# Shaping an antibody against ORF117

A single arginine, set in a loop, is the only charged residue in the site examined here on ORF117, an uncharacterized protein of Acidianus two-tailed virus. The binder is an antibody Fv. However plausible they look, all structures and binding effects below are computed, not measured.

Target sequence: MGVWSVVLYLLNTLIVPFRDERAKFEIERVSAEEAKKIIQMHNSQFVSAIGHSASANALSLLLGVAVPVNRTEVFFNVGDEAIAMALKKRLAEGQVLRTVQELEAVGFDLYYIKRVQ

Starting antibody: VH: QVQLVQSGAEVKKPGASVKVSCKGSGYTSEDYTIHWVRQAPGQRLEWIGEILVVVELPKYNQKFKGRVTLTVDISASTAYMELSSLRSEDTAVYYCARSDNEDQIQIFDIWGQGTLVTVSS VL: DVVMTQSPLSLPVTPGEPASISCRSSQSLPLYYGKSPLNWYLQKPGQSPQLLIYGASKRASGVPDRFSGSGSGTDFTLKISRVEAEDVGVYYCMQTGFGPYTFGQGTKVEIK

Structure prediction before any mutation:
């Protein structure tokens, strides 16, 4: 990242690890269109923190961008942001979501997260 | 052994379309991205676009806006690139390449053999 | 679009001697977990490109240790410590930090 090291993460959970003794986060539910706008404001620069291909593919469908799998833990610094997708149903072993219609049938919520302190 | 095998050379007239196939073998996962890259005679490599295979999600270089369509037949392990409204400057060798969806830096680890498309009157 | 500029464009070398190829991007490339989205490919005569270096500095499987890559931000370098006859071909850098992905012009390495 240029002069600022603020990172936009893509997550499949609302768990947001951090190293300090204390942190404050703002979390709001967002639409797919709002999430796409956030990605565009970051020049489509993001870091995937999604460890499962089914979740990464589902988010790719929803946001219209290729989301890679990344099995490394990440820790939020002040100013870091995230878009998190929470599926409403547990996927079956080996289940693949190929279309938006299939994802809608599972159900999901999207969140925008920012570490403010 | 992982391979990408492309369809044979094509000769087309200006204004026509071409559809190049790229068949994969030697891998069991559908969790890959297929990229298309071309090389005109004496020119650098040029990225055309990509398709995320599992969800059939394409992304295009805007230079080819409206002229390129990327598709995949998952059951046949075959990706396709269709380029329409051909011009003489589209004469090039067209390559497909694979990247693993597990790395954000987009590494093209396997390449097809290339398909020569010649556009001439 | 990010422009990738290679130098030199032609590099005649004597077998056994080192070679160095520069690649510069028009924009600073980001880091993804310490890796730059900058890869190097070799296209041998009559062949498809093949991966040599990824993430600016990591050798692909099967690539000899005489090949090394370095750099970050805007300036990247590929080095061959001792050029061999099989190393002839055109070397390309490619960035994937910004869409569309873009390649350098290529550096043609030849035995003189």
């Amino acid at each position: 990242m240029g002069v600022w090291s603020v990172v936009l993460y893509l997550l499949n959970t609302l768990i947001v690890p951090f190293r300090d003794e204390r942190a404050k986060f703002e979390i709001e539910r967002v639409s797919a269109e709002e999430a796409k706008k956030i990605i565009q404001m970051h020049n489509s620069q993001f870091v995937s923190a999604i460890g499962h291909s089914a979740s990464a593919n589902a988010l790719s469908l929803l946001l219209g961008v290729a989301v890679p799998v990344n099995r490394t833990e990440v820790f939020f610094n002040v100013g870091d942001e995230a878009i998190a997708m929470a599926l409403k149903k547990r996927l079956a072993e080996g289940q693949v979501l190929r279309t938006v219609q299939e994802l809608e049938a599972v159900g999901f919520d999207l969140y925008y997260i920012k570490r403010v302190q | 052994q992982v391979q990408l095998v492309q369809s044979g050379a094509e000769v087309k007239k200006p204004g026509a379309s071409v559809k190049v196939s790229c068949k994969g073998s030697g891998y069991t996962s559908e969790d890959y991205t297929i990229h298309w890259v071309r090389q005109a005679p004496g020119q650098r490599l040029e990225w055309i676009g990509e398709i995320l295979v599992v969800v059939e999600l394409p992304k295009y270089n805007q230079k080819f806006k409206g002229r390129v369509t990327l598709t995949v037949d998952i059951s046949a392990s075959t990706a396709y690139m269709e380029l329409s409204s051909l011009r003489s400057e589209d004469t090039a060798v067209y390559y497909c390449a694979r990247s693993d969806n597990e790395d954000q830096i987009q590494i093209f680890d396997i390449w097809g053999q290339g398909t020569l498309v010649t556009v001439s009157s | 679009d990010v422009v990738m500029t290679q130098s030199p464009l032609s590099l005649p070398v004597t077998p056994g001697e080192p070679a160095s190829i520069s690649c510069r991007s028009s924009q600073s490339l980001p880091l993804y977990y310490g890796k730059s989205p900058l890869n190097w490919y070799l296209q041998k005569p009559g062949q498809s490109p093949q991966l040599l270096i990824y993430g600016a500095s990591k050798r692909a499987s099967g690539v000899p240790d005489r090949f090394s890559g370095s750099g970050s931000g805007t300036d990247f370098t590929l080095k061959i410590s001792r050029v061999e006859a099989e190393d002839v071909g055109v070397y390309y850098c490619m960035q994937t930090g910004f869409g569309p992905y873009t390649f350098g012009q290529g550096t043609k390495v030849e035995i003189k």

Numbering is sequential along each chain. Antibody residues are marked heavy or light, and unmarked residues belong to the target.

## 1. Heavy L52T + light F98N

These mutations make hydrophobic positions in CDR-H2 and CDR-L3 polar. The starting antibody has no reliable pose, so its contacts are unknown. Is it improved by the pair?

Prediction: It appears not; binding stays equally poor. The variant cannot be placed either, leaving no contacts to interpret.

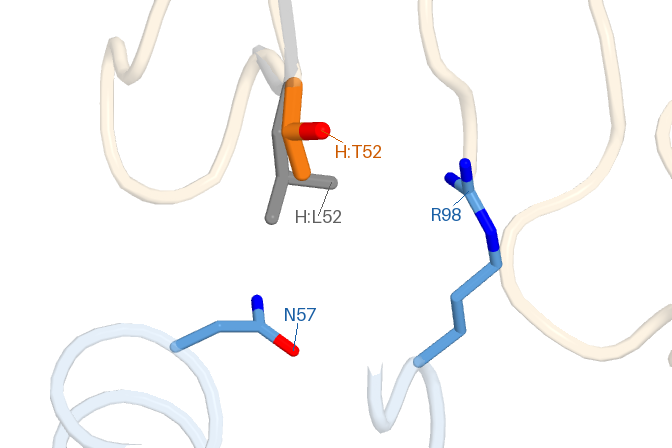
Heavy L52T near N57 and R98, with the old binder overlaid on the new pose (old side chain gray, new orange, target blue). In every panel, a dashed line is a polar contact in that particular model; the text counts only contacts that most of the models share.

## 2. Light G97F

Does binding get worse or better when this CDR-L3 glycine, whose contacts are unknown, becomes a bulky phenylalanine?

Prediction: Most likely neither. The pose remains uncertain, and the starting design stays.

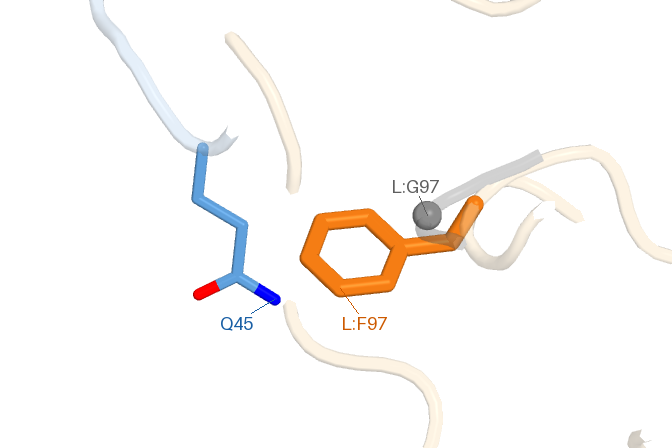
Light G97F with Q45.

## 3. Heavy E102V

How would binding shift if this CDR-H3 glutamate, also without known partners, became valine?

Prediction: It would probably strengthen, making this the best design so far. A pose emerges, although heavy V102 makes no lasting contact with the target. Contacts do not explain the gain, but a shorter side chain may suit the loop.

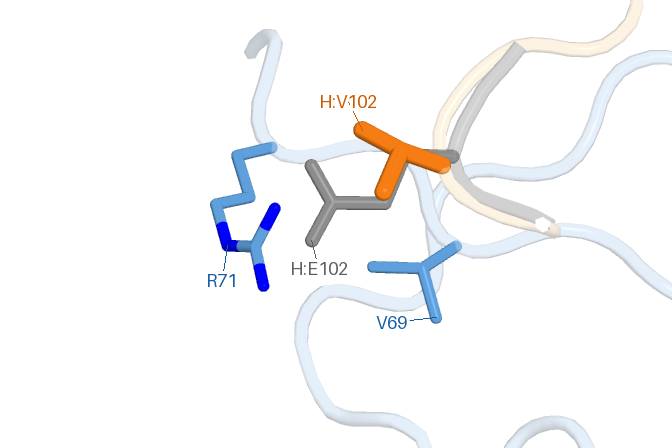
Heavy E102V with V69 and R71.

## 4. Heavy V102Q + light G97F

Heavy V102 has no steady partner, while the light G97 backbone hydrogen-bonds to Q45. Does this variant gain or lose affinity?

Prediction: It loses a great deal. No dependable pose remains, and either enlarged residue could be responsible.

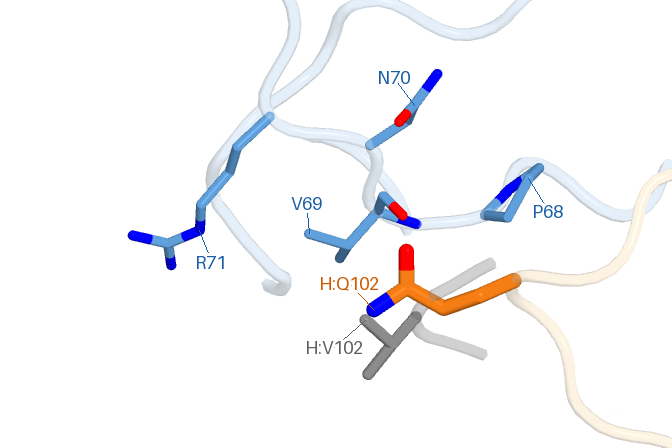
Heavy V102Q with P68, V69, N70 and R71.

## 5. Light Y33N + light F98Q

Light Y33, in CDR-L1, rests against V47, N70, T72 and V74 and hydrogen-bonds to the S48 backbone. Light F98 leans on Q45. Does replacing both rings with amides improve on the best design so far?

Prediction: No, binding declines sharply. The antibody no longer settles convincingly on the target. Lost aromatic packing is a plausible cause, though neither mutation can be singled out.

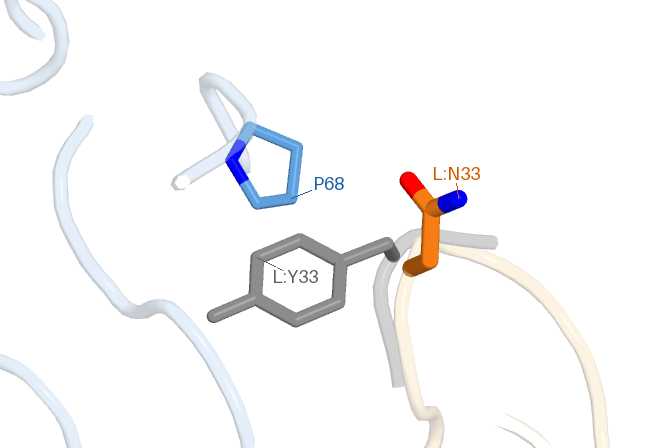
Light Y33N with P68, the old binder overlaid on the new pose.

## 6. Heavy V55I + light G97F

Heavy V55, in CDR-H2, nestles against N57, L61 and R98, and light G97 has its backbone bond to Q45. Is the binder improved by enlarging both?

Prediction: It appears not; binding worsens greatly. The pose becomes unreliable, perhaps through crowding at one or both positions.

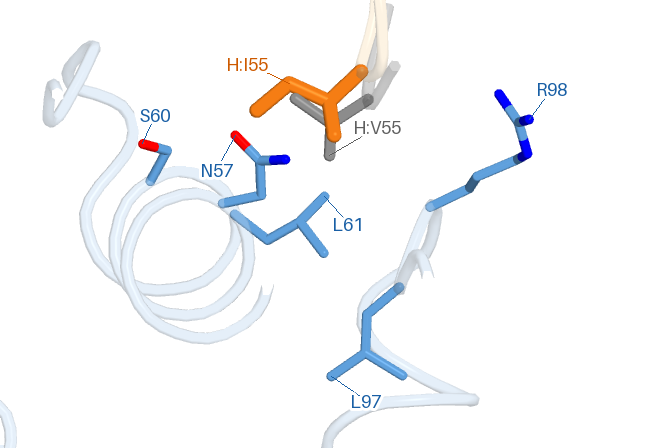
Heavy V55I with N57, S60, L61, L97 and R98.

## 7. Heavy V102Q

Heavy V102 holds nothing steadily on the target. Does binding get worse or better with glutamine here as the only mutation?

Prediction: Much worse, most likely. This mutation alone unsettles the pose. Neutral glutamine and charged glutamate both fare poorly, suggesting that the trouble is a long polar side chain more than charge itself.

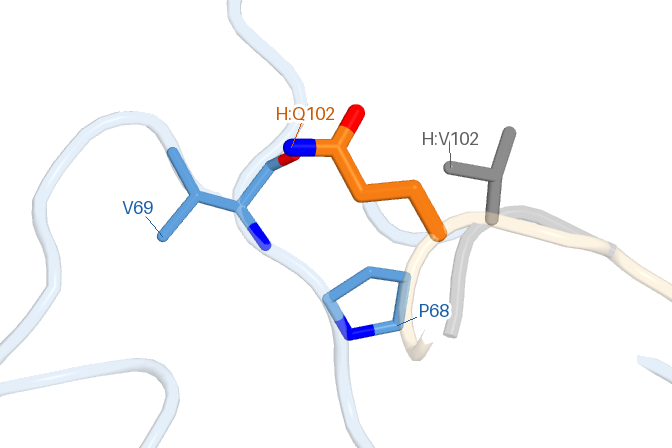
Heavy V102Q with P68 and V69, the old binder overlaid on the new pose.

## 8. Heavy D103G + light Y33N

Heavy D103, in CDR-H3, lacks a steady contact. Light Y33 touches V47, N70, T72, V74 and the S48 backbone. How would binding shift if both residues shrank?

Prediction: It would probably strengthen, and both mutations carry forward. Heavy G103 forms a backbone-to-backbone hydrogen bond with V69, while light N33 hydrogen-bonds to N70 and T72. Glycine may let the backbones approach, and asparagine suits those polar partners, but the gain belongs to the pair.

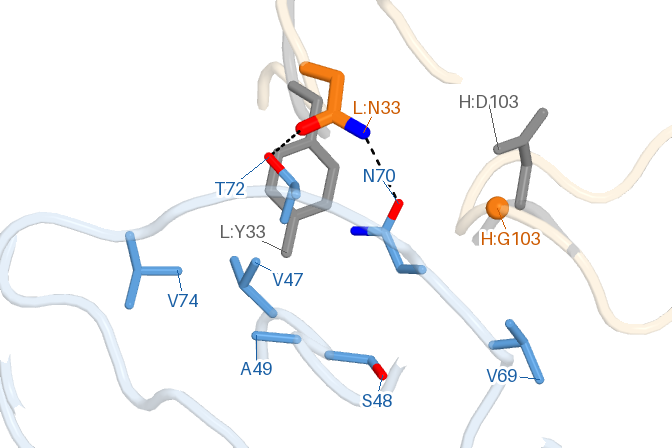
Light Y33N and heavy D103G with V47, S48, V69, N70, T72 and V74.

## 9. Heavy N101Y + heavy G103S

Both original CDR-H3 residues hydrogen-bond to V69, backbone to backbone. Does a variant with tyrosine and serine here gain or lose affinity?

Prediction: It loses affinity by a wide margin. No trustworthy pose survives. Added bulk at either position may disturb the backbone pairing.

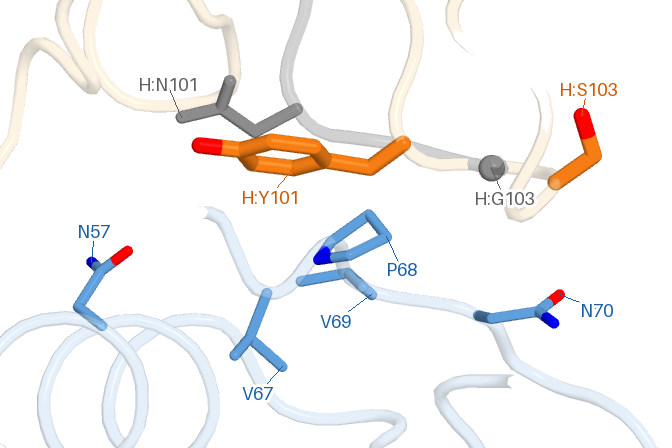
Heavy N101Y + heavy G103S with N57, V67, P68, V69 and N70.

## 10. Heavy V55I + light G97F

Heavy V55 now lies against L61 and R98, and light G97 still bonds to Q45. In this new background, does the pair improve on the best design so far?

Prediction: No, binding declines, although a pose persists. Heavy I55 meets S60 and L61, and light F97 presses against Q45 without the backbone bond. Heavy V54 gains contacts with V96 and R98, as does heavy N101 with P68, but heavy L57 leaves S60 and light N33 releases N70. Together, the larger residues seem to push the antibody into a poorer fit.

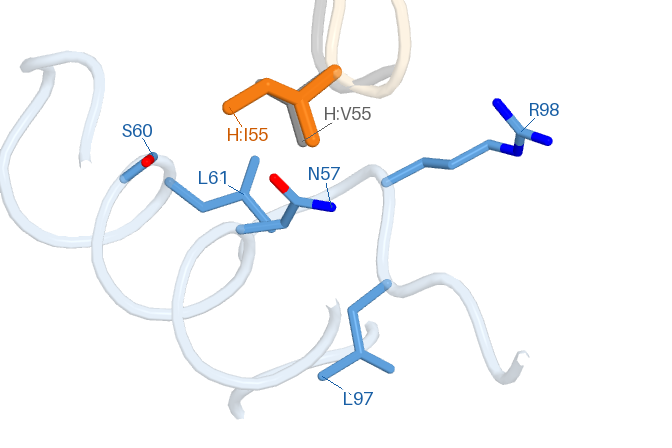
Heavy V55I with N57, S60, L61, L97 and R98.

## 11. Heavy G103M

Heavy G103 pairs with the V69 backbone. Is the binder improved by methionine here?

Prediction: It appears not; binding worsens severely. The antibody cannot be placed with confidence. The loop probably depends on glycine's small size or its freedom to adopt unusual backbone angles.

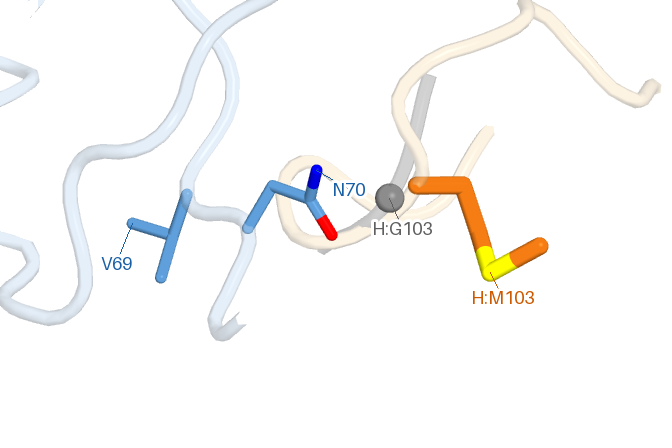
Heavy G103M with V69 and N70.

## 12. Heavy E30H

Heavy E30, in CDR-H1, forms a salt bridge with R98, the site's arginine. Does binding get worse or better with histidine?

Prediction: Worse, most likely. Heavy H30 only grazes R98. Heavy I74 comes to rest against that arginine, but light Y32 loses V47 and light G97 loses its bond to Q45. Lacking a negative charge, histidine presumably cannot hold R98 as glutamate does.

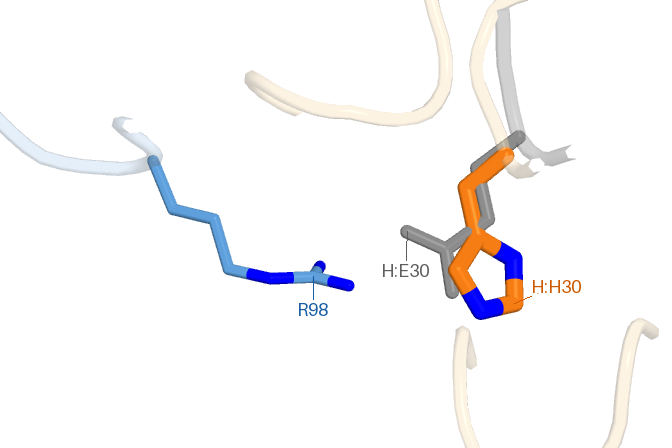
Heavy E30H with R98.

## 13. Heavy N101R + heavy V102S

Heavy N101 pairs with the V69 backbone, and heavy V102 just brushes V69. How would binding shift with arginine and serine in their places?

Prediction: It would probably strengthen, and both mutations are kept. Heavy R101 retains the pairing and adds hydrogen bonds to N57 and the V67 backbone, while heavy S102 still only brushes V69. Bonds from heavy D31 to N57 and from light N33 to N70 disappear. Arginine's reach and hydrogen-bond donors may outweigh those losses, though serine could also contribute.

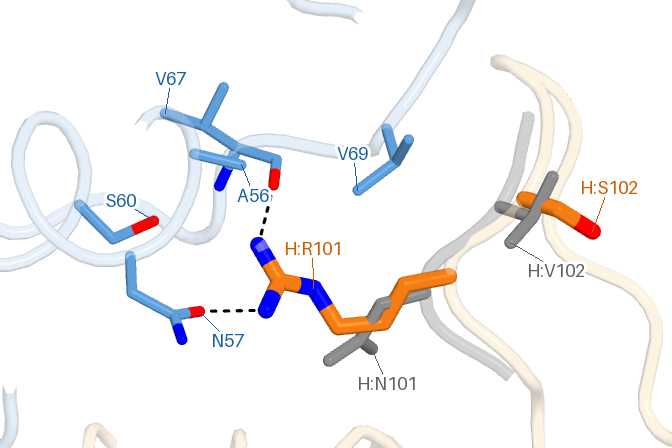
Heavy N101R + heavy V102S with A56, N57, S60, V67 and V69.

## 14. Heavy Q104I

Heavy Q104, in CDR-H3, hydrogen-bonds to the backbones of F46 and S48 and lies against V47. Does the isoleucine variant gain or lose affinity?

Prediction: It suffers a large loss. The pose is no longer credible, probably because isoleucine's branched, nonpolar side chain cannot replace the amide's hydrogen bonds.

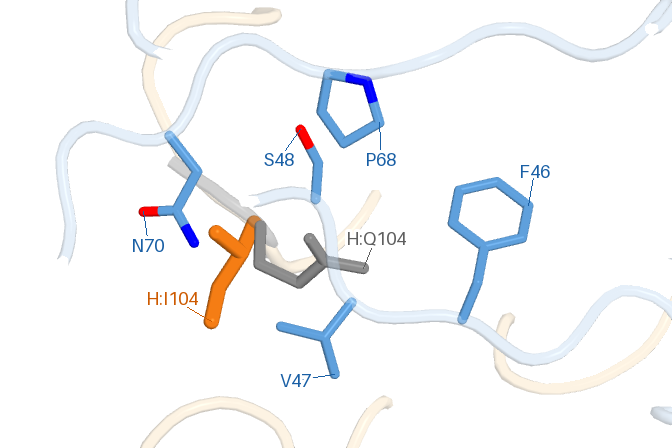
Heavy Q104I with F46, V47, S48, P68 and N70.

## What the target wants

Variant 13 is the best overall. It differs from the start by heavy N101R + heavy E102S + heavy D103G + light Y33N and is predicted to bind far better, with moderate confidence in the modelled interface.

Final antibody: VH: QVQLVQSGAEVKKPGASVKVSCKGSGYTSEDYTIHWVRQAPGQRLEWIGEILVVVELPKYNQKFKGRVTLTVDISASTAYMELSSLRSEDTAVYYCARSDRSGQIQIFDIWGQGTLVTVSS VL: DVVMTQSPLSLPVTPGEPASISCRSSQSLPLYNGKSPLNWYLQKPGQSPQLLIYGASKRASGVPDRFSGSGSGTDFTLKISRVEAEDVGVYYCMQTGFGPYTFGQGTKVEIK

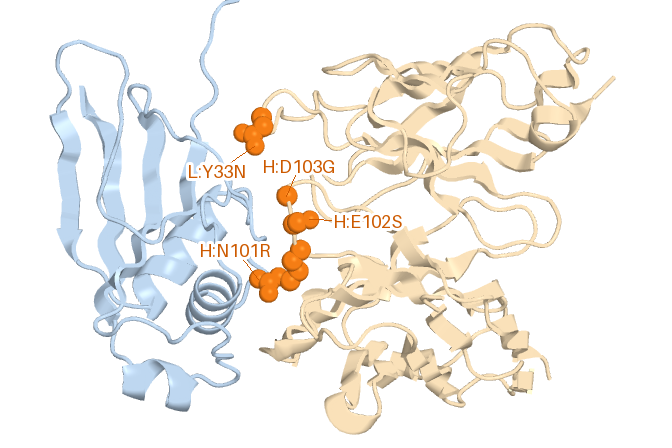
The final complex, with the target pale blue, the binder pale orange and side chains that differ from the start as orange spheres.

The predictions favor a CDR-H3 that hydrogen-bonds to the backbone of the target's loops. Heavy R101 and heavy G103 pair with V69, the arginine also reaching N57 and V67, while heavy Q104 engages F46 and S48. Heavy position 102 does best with a short side chain, either valine or, alongside heavy R101, serine.

Around this loop, the favored design keeps acidic heavy E30 opposite R98. CDR-H2 supplies aliphatic packing: heavy L52 on A66, heavy V54 on N57, heavy V55 on N57, L61 and R98, and heavy L57 on S60, G64 and V65. Aromatic light Y32 and light F98 cover V47 and Q45 respectively, polar light N33 bonds to T72, and the light G97 backbone bonds to Q45.

The predictions argue against long polar residues at heavy 102, bulk at heavy 103, and losing the amide at heavy 104 or the charge at heavy 30. They also disfavor enlarging heavy V55 and light G97 together.